Engineer: The target is Centromere protein S: MEPEGEPERERLLHTQRLKAAVHYTVGCLSQEVAEDKEIQFSKQSIAAISEITFRQCENFAKDLEMFARHGKRTIINTEDVKLLARRSNSLLRYITQKSEELALNNLEQKERKKKKSSAAKGRTTSDEQMEAGIAESEDSNMA

The starting minibinder is: GDDDEEELKKTAKKYASRLEKRFEKLFEKAEDDDDDEASEEIEVFILTMKILFYLIFSILETVVKLEQQQ

Structure prediction before any mutation:
């Protein structure tokens, strides 16, 4: 209850804010599942899941830092994230699939930026590209 | 059947995809056409969040089963 030294107090406040954010997120996700399954989670269940989730966040952060450091890097990369799933084959497959989907999405974004850049520089095919861009985005959401 | 793990994966994909799209739009706006290095930091964050959501939803499904068995 008493304020401790300045660095210790600031670390405790940061931790409490992270716990609150995790608790809020778990609550929101629990609400969506509860509506989908037509059940209710007890407050005790939400609190327990939130605490477990927060500890996993701490462990993930520590692990990612150690994985990057082992690779003699200061930047965490996607291979480090895949190592978080190293103990579960099903989770590893899930994360690998999502990594590939993100990489394809990034490639598509780069190609769209490249296409816009090329059109701006030279050919001025803006009406064709605008027409294609509008049609593509609307159709993908209706399928 | 009793392939609740497959149903959990579908549910987790649905909610994670919704949140992922919000995060992707937010980070793309903040990057303002930044290079591949900024894009990898966002991928790392998104993949880490997906692992976290997968774990959260696995625990939630377990709690659902326990409460339905009472």
């Amino acid at each position: 209850m008493e304020p401790e030294g300045e660095p210790e107090r600031e670390r405790l406040l940061h931790t409490q804010r992270l716990k609150a954010a995790v608790h809020y997120t778990v609550g929101c996700l629990s609400q969506e599942v509860a509506e989908d399954k037509e059940i209710q989670f007890s407050k005790q269940s939400i609190a327990a899941i939130s605490e477990i989730t927060f500890r996993q966040c701490e462990n993930f952060a520590k692990d990612l830092e150690m994985f990057a450091r082992h690779g003699k890097r200061t930047i965490i990369n996607t291979e480090d994230v895949k190592l978080l799933a190293r103990r579960s084959n099903s989770l590893l497959r899930y994360i690998t699939q999502k990594s590939e989907e993100l990489a394809l999405n990034n490639l598509e974004q780069k190609e769209r930026k490249k296409k816009k850049s090329s059109a701006a520089k030279g050919r001025t095919t803006s009406d064709e590209q605008m027409e294609a861009g509008i049609a593509e985005s609307e159709d993908s959401n209706m399928a | 059947g009793d392939d609740d793990e497959e149903e959990l994966k579908k549910t987790a994909k649905k909610y994670a995809s919704r949140l992922e799209k919000r995060f992707e739009k937010l980070f793309e706006k903040a990057e303002d056409d930044d290079d591949d290095e900024a894009s990898e930091e966002i991928e790392v964050f998104i993949l880490t969040m997906k692992i976290l959501f997968y774990l959260i939803f696995s625990i939630l499904e377990t709690v659902v089963k326990l409460e339905q068995q009472q």

Analyst: All structures here are computed rather than measured, as is every verdict on whether a change helps, harms or preserves binding.

Engineer: What does R18->D/L60->Q do, with one substitution in each binder helix?

Analyst: Predicted affinity is lower, so the starting design remains the parent. Neither sequence settles into a reliable pose, which leaves no contacts to explain the drop.

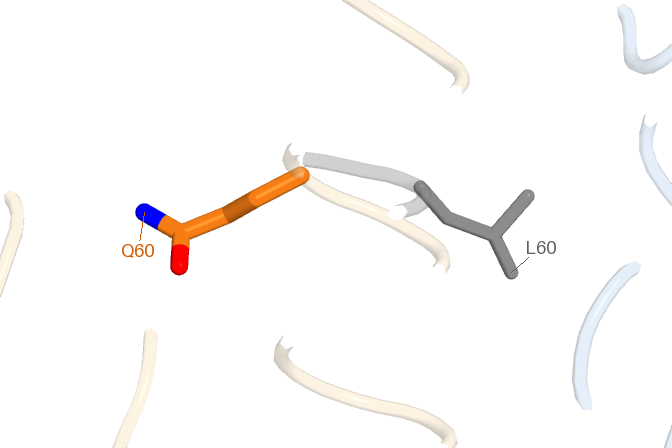
L60->Q, with no target residue close enough to draw; close-ups show old side chains in gray, new ones in orange and target residues in blue. Only one of the repeated predictions is pictured each time, with dashes for its possible hydrogen bonds; a bond that most other predictions lack is treated as absent in the text.

Engineer: And V63->M, late in helix 2?

Analyst: It is predicted to be tolerated. The longer methionine lies against target F41, S45 and I49, whereas the valine has no dependable placement. Those contacts bring no clear gain, so the parent stays.

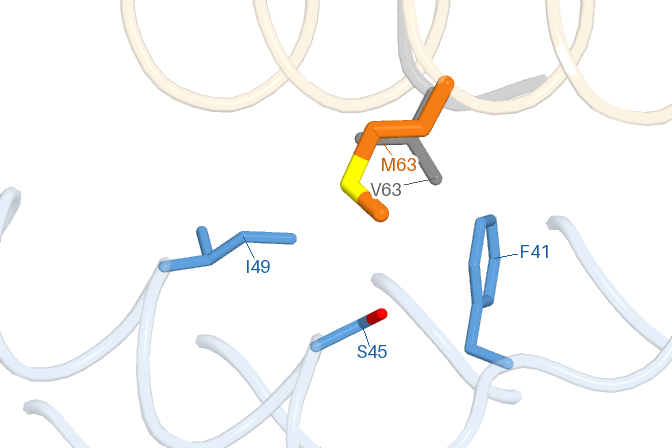
V63->M with target F41, S45 and I49.

Engineer: What about Y54->R, also in helix 2?

Analyst: Predicted affinity is about the same, and Y54 stays. The pose is uncertain with either the ring or the positive charge, so this says little about the position.

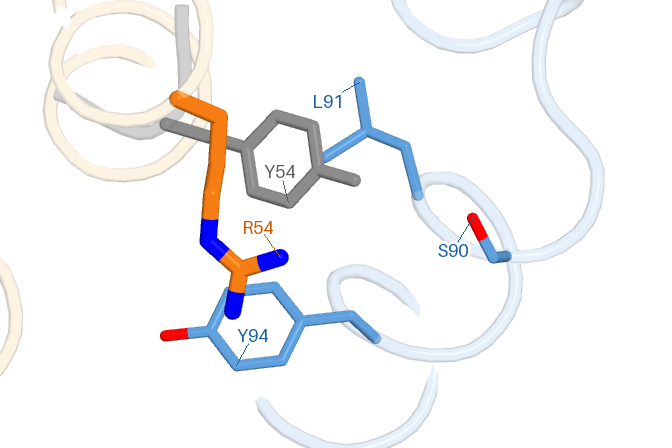
Y54->R with target S90, L91 and Y94.

Engineer: How does E7->A fare in helix 1?

Analyst: Removing that charge is predicted to leave binding essentially unchanged. The binder's placement is still unresolved, and the substitution is not adopted.

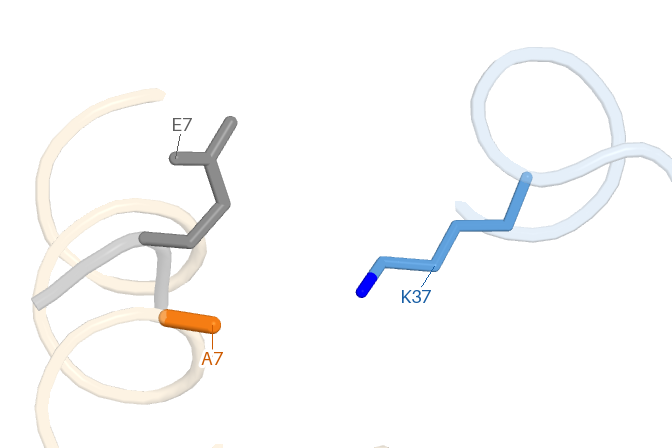
E7->A with target K37.

Engineer: Suppose helix 1 takes K13->W/R18->N.

Analyst: The pair is predicted to be neutral. Unlike the parent, this variant can be placed: its tryptophan meets target Y94, while N18 finds no lasting partner. That aromatic contact yields no evident advantage, and neither substitution is kept.

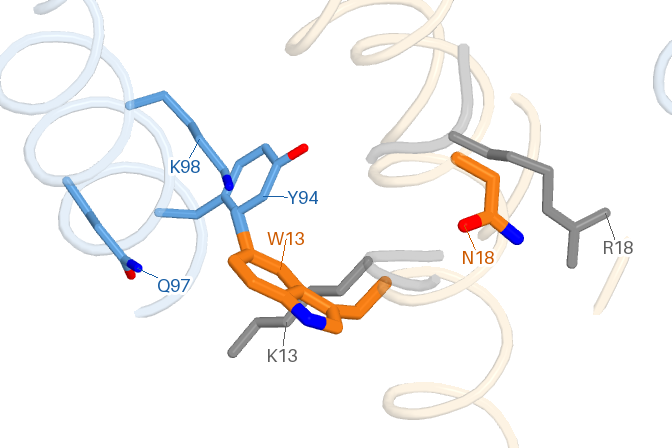
K13->W/R18->N with target Y94, Q97 and K98.

Engineer: What comes of D36->Q/L52->R/I56->Y/E61->D in helix 2?

Analyst: The set is predicted to weaken binding and is dropped. Replacing two aliphatic side chains with a charge and a bulky ring might spoil a nonpolar face, but without a trustworthy pose that is only a guess.

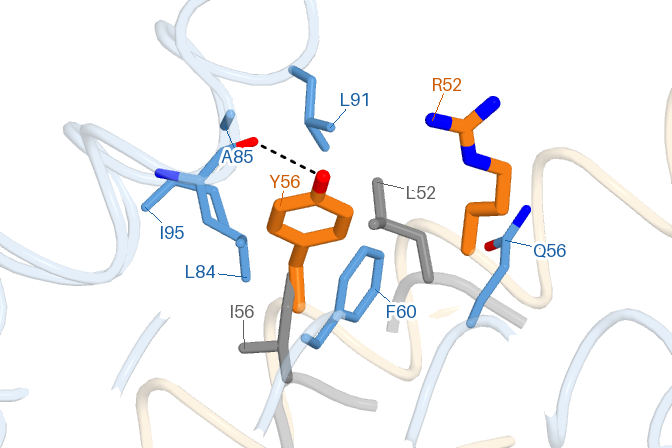
I56->Y and L52->R with target Q56, F60, L84, A85, L91 and I95.

Engineer: And E28->N, toward the end of helix 1?

Analyst: Predicted affinity hardly moves. The glutamate has no defined placement, and the asparagine makes no consistent contact with the target. The starting design is still the parent.

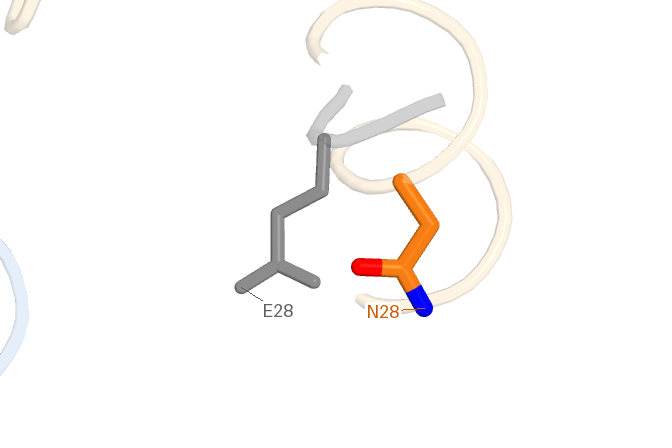
E28->N, with no target residue near enough to show.

Engineer: What happens with L55->F/F57->Y in helix 2?

Analyst: They are predicted to stabilize the complex, and this variant becomes the parent. A defined pose emerges, with F55 against target I52 and Q56, and Y57 against target L29 and V33. Broad rings plausibly suit these largely nonpolar patches, though neither substitution can be credited alone.

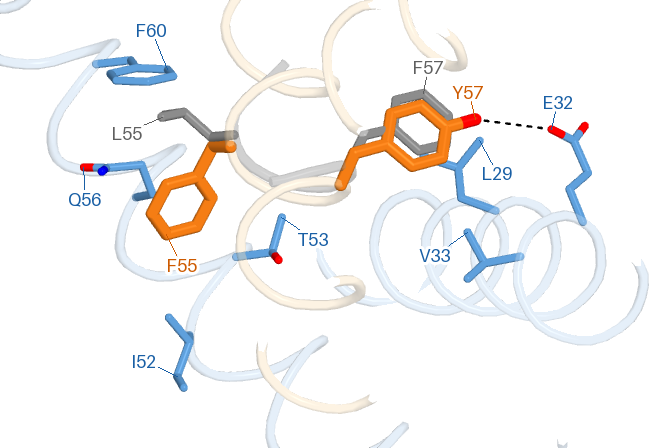
L55->F/F57->Y with target L29, E32, V33, I52, Q56 and F60.

Engineer: How about K9->L/A16->E/K50->L/E61->Y, across both helices?

Analyst: Predicted affinity is higher, and all four carry forward. K9 only grazes target S90, whereas L9 nestles against S90, L91 and Y94. A16 just brushes target Y94, but E16 hydrogen-bonds to it and forms a salt bridge with K98, despite the like charge of nearby E101.

In helix 2, L50 keeps the lysine's contact with target Y94 and takes a positive charge away from K98. Y61 covers target V33 and K37, where the glutamate scarcely reaches K37. Binder Y15 also gains contact with target L29 and a hydrogen bond to E32. Better packing and charge matching probably both contribute.

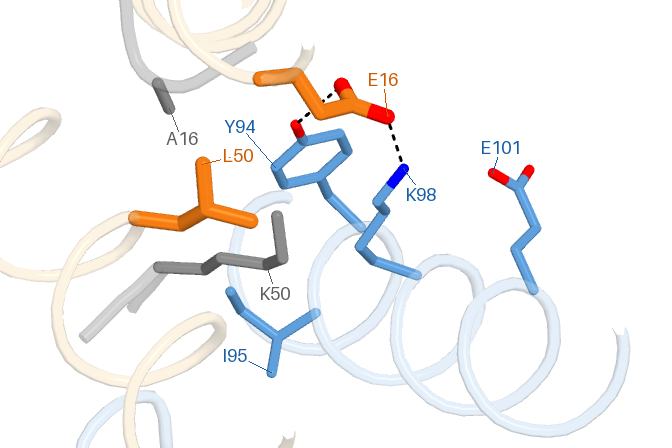
A16->E and K50->L with target Y94, I95, K98 and E101.

Engineer: What does T11->M do in helix 1?

Analyst: It is predicted to strengthen binding greatly, giving a new parent. The threonine has no stable partner, while methionine reaches target E32, presumably lying along its carbon stem. Binder Y57 gains a hydrogen bond to E32, although Y15 loses its packing there. The extra reach may help organize this patch.

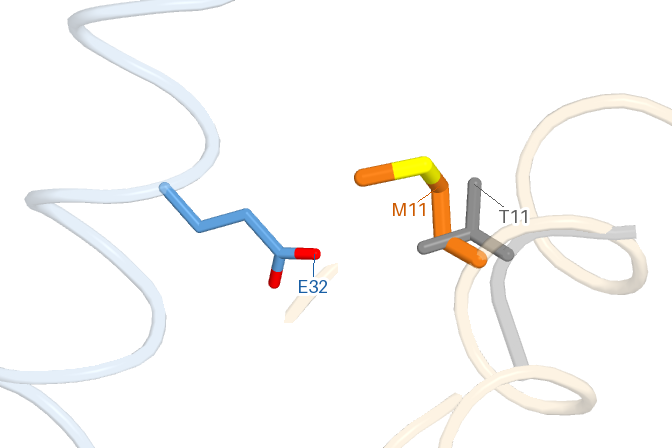
T11->M with target E32.

Engineer: And E28->Y/E43->I/F55->L/V63->I, the last three in helix 2?

Analyst: Predicted affinity is far lower, so the set is discarded. Y28 merely skims target Q109, I43 adds T78 to its L102 contact, and I63 adds I49 to F41. L55 meets target F60 instead of I52 and Q56. Meanwhile, binder M11 and Y57 lose their hold on target E32, and L47 leaves L102. These losses may outweigh the additions, but no single substitution can be blamed.

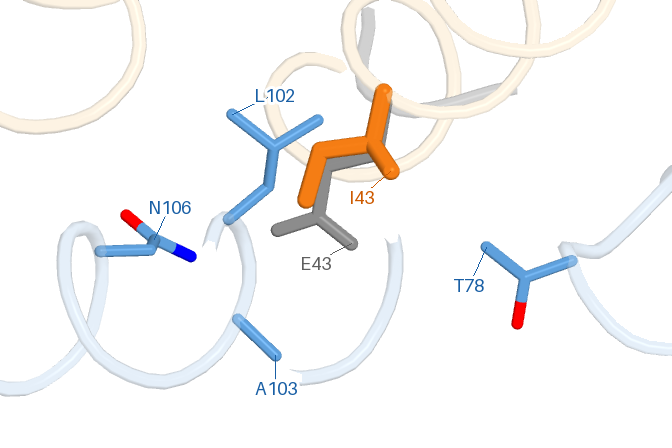
E43->I with target T78, L102, A103 and N106.

Engineer: What follows from I51->A/L60->K in helix 2?

Analyst: The pair is predicted to be severely damaging and is not kept. In the parent, I51 sits among target F60, V81, L84 and I95, and L60 among L29, S30, V33 and F41. The variant has no reliable pose at all. Alanine likely leaves a cavity, and lysine puts a charge in greasy surroundings; either could be responsible.

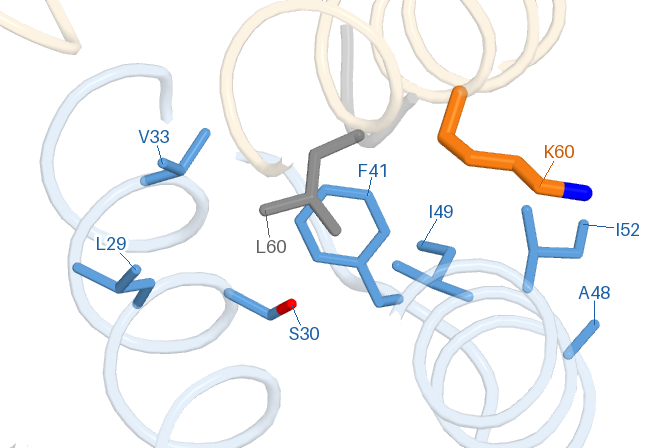
L60->K with target L29, S30, V33, F41, I49 and I52.

Engineer: What about L52->R alone, midway along helix 2?

Analyst: It is predicted to destabilize the complex sharply, so leucine stays. Arginine retains the contacts with target C57 and F60, and even reaches M130 and hydrogen-bonds to its backbone. However, binder M11 and K14 disengage from target E32, and E16 loses packing against Y94. A long, charged side chain at this nonpolar site may shift the whole binder.

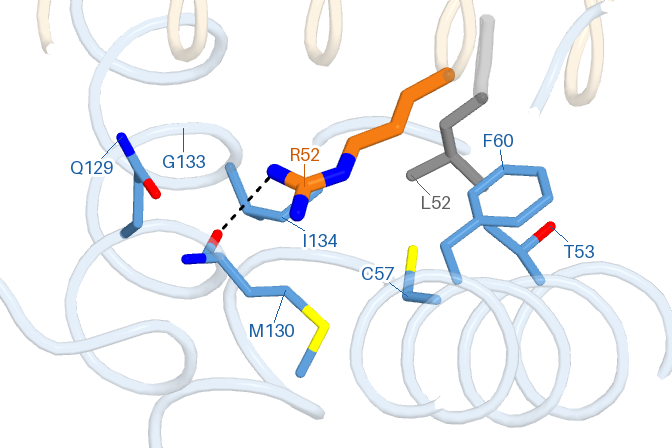
L52->R with target C57, F60 and M130.

Engineer: And V64->L, near the end of helix 2?

Analyst: Predicted affinity is lower, and valine is retained. Both residues touch target K37, I39 and F41, but binder L60 loses contact with target V33. The larger leucine may nudge the helix outward.

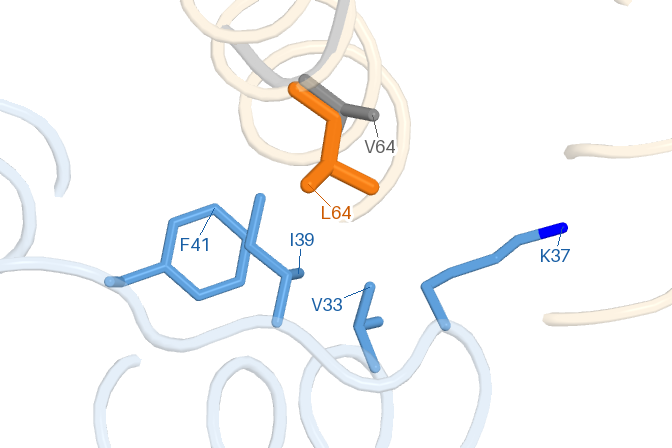
V64->L with target V33, K37, I39 and F41.

Engineer: How does Y15->L fare in helix 1?

Analyst: This one is predicted to weaken binding, leaving the parent in place. Leucine still touches target L29 but cannot make tyrosine's hydrogen bond to E32. Salt bridges from binder K14 to target E32 and binder E20 to target K98 also disappear, and a new one from R18 to E32 apparently fails to compensate.

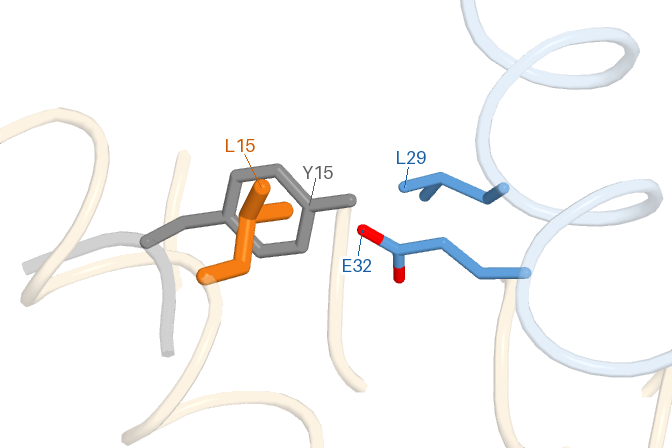
Y15->L with target L29 and E32.

Engineer: What does E31->Q do at the end of helix 1?

Analyst: It is predicted to be advantageous and joins the parent. The glutamate only rests against target Q109. Glutamine hydrogen-bonds to N106 and K113 and lies along Q109, K110 and K113, while binder E28 gains a backbone hydrogen bond with K113. An amide both donates and accepts hydrogen bonds, which may suit this polar patch.

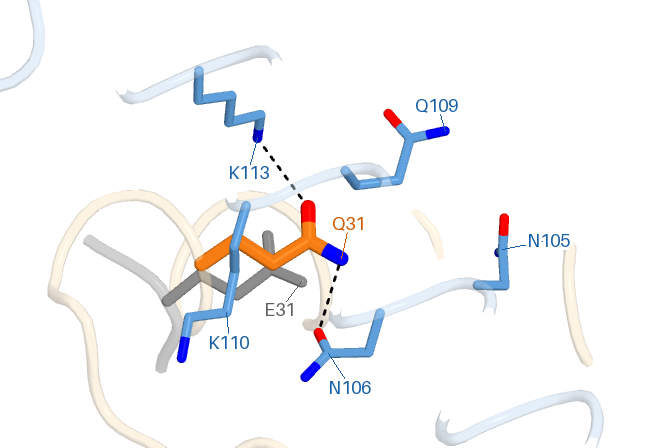
E31->Q with target N106, Q109, K110 and K113.

Engineer: And E20->D/F23->L in helix 1, together with F45->I/I59->L in helix 2?

Analyst: Predicted affinity falls steeply, and none is kept. D20 preserves the salt bridge to target K98 but loses L102. Position 23 has no regular partner either way, I45 gives up faint contacts with target S137, E138 and N141, and L59 still meets I49 and I52. Binder M11 also leaves target E32, and Q31 leaves K110. These modest shifts do not clearly explain so large a drop.

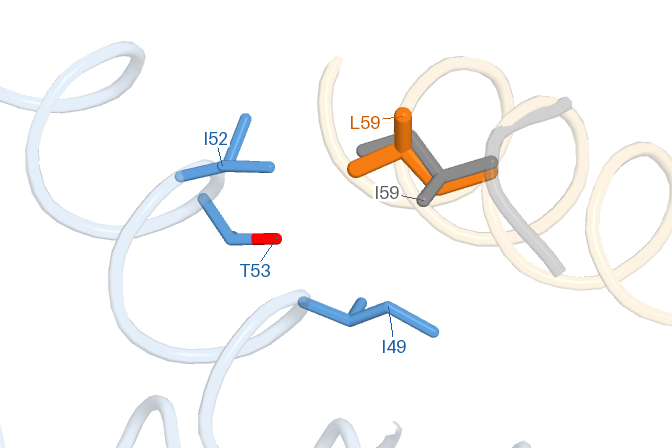
I59->L with target I49, I52 and T53.

Engineer: What about L9->M/L26->K/E37->L/L50->N, spread over both helices?

Analyst: They are predicted to destabilize the complex markedly, so the parent stands. M9 keeps target L91 and Y94 but loses S90. Position 26 stays clear of the target, L37 still touches I75, and N50 still touches Y94, now with a polar group. Binder Y15 loses its hydrogen bond to target E32, and E16 its packing against Y94. Poorer coverage of Y94 may contribute, though the causes cannot be separated.

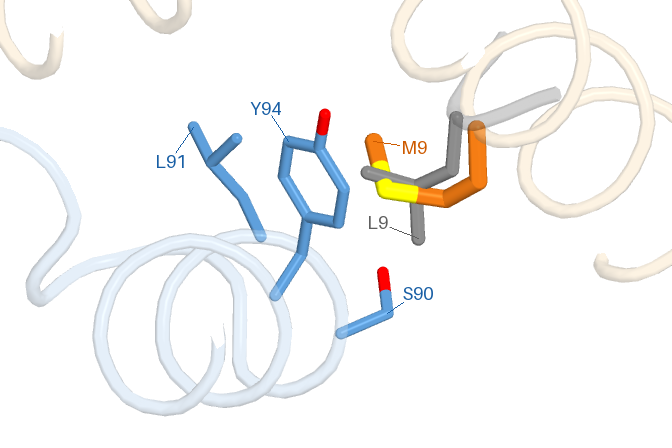
L9->M with target S90, L91 and Y94.

Engineer: And E5->R, near the start of helix 1?

Analyst: Predicted affinity is much lower, and E5 stays. Its carboxylate hydrogen-bonds to target S88 and S90, whereas arginine only glances off S90. Binder M11 also parts from target E32, and E16 loses packing against Y94, suggesting that those serine bonds anchor the helix.

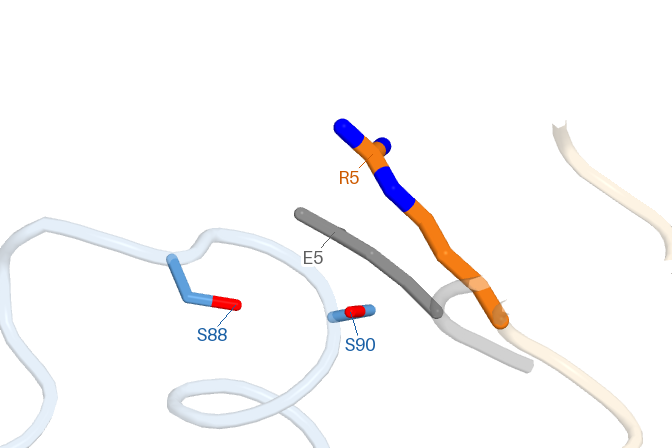
E5->R with target S88 and S90.

Engineer: Which design comes out best overall?

Analyst: The one carrying K9->L/T11->M/A16->E/E31->Q/K50->L/L55->F/F57->Y/E61->Y. Its predicted affinity is far higher than the starting design's, and its modelled interface is well defined.

Its sequence is: GDDDEEELLKMAKKYESRLEKRFEKLFEKAQDDDDDEASEEIEVFILTMLILFYFIYSILYTVVKLEQQQ

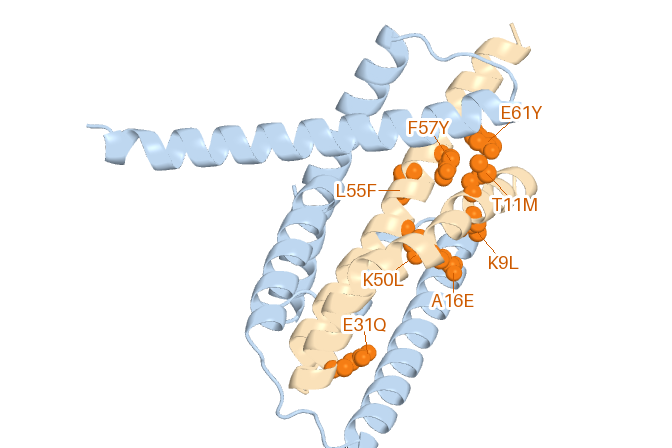
The whole final complex, with the target pale blue, the binder pale orange and side chains that differ from the start as orange spheres.

Engineer: So what does this target want from a binder?

Analyst: The predictions favor a hydrophobic helix 2. Binder I51, L52 and F55 gather around target F60, while Y57, L60, Y61 and a compact V64 cover the surface formed by L29, V33, K37 and F41.

On helix 1, they favor a hydrogen-bond acceptor at 5 for target S88 and S90, a long nonpolar residue at 11 and tyrosine at 15 for E32, and an amide at 31 for N106 and K113. Leucines at 9 and 50 and glutamate at 16 fit around target Y94 and K98, though that evidence comes from combined substitutions.

They argue against arginine at 5 or 52, leucine at 15 or 64 and, less certainly, shrinking 51 or making 60 polar. A new contact is not enough by itself, especially when the grip on target E32 or Y94 loosens in exchange.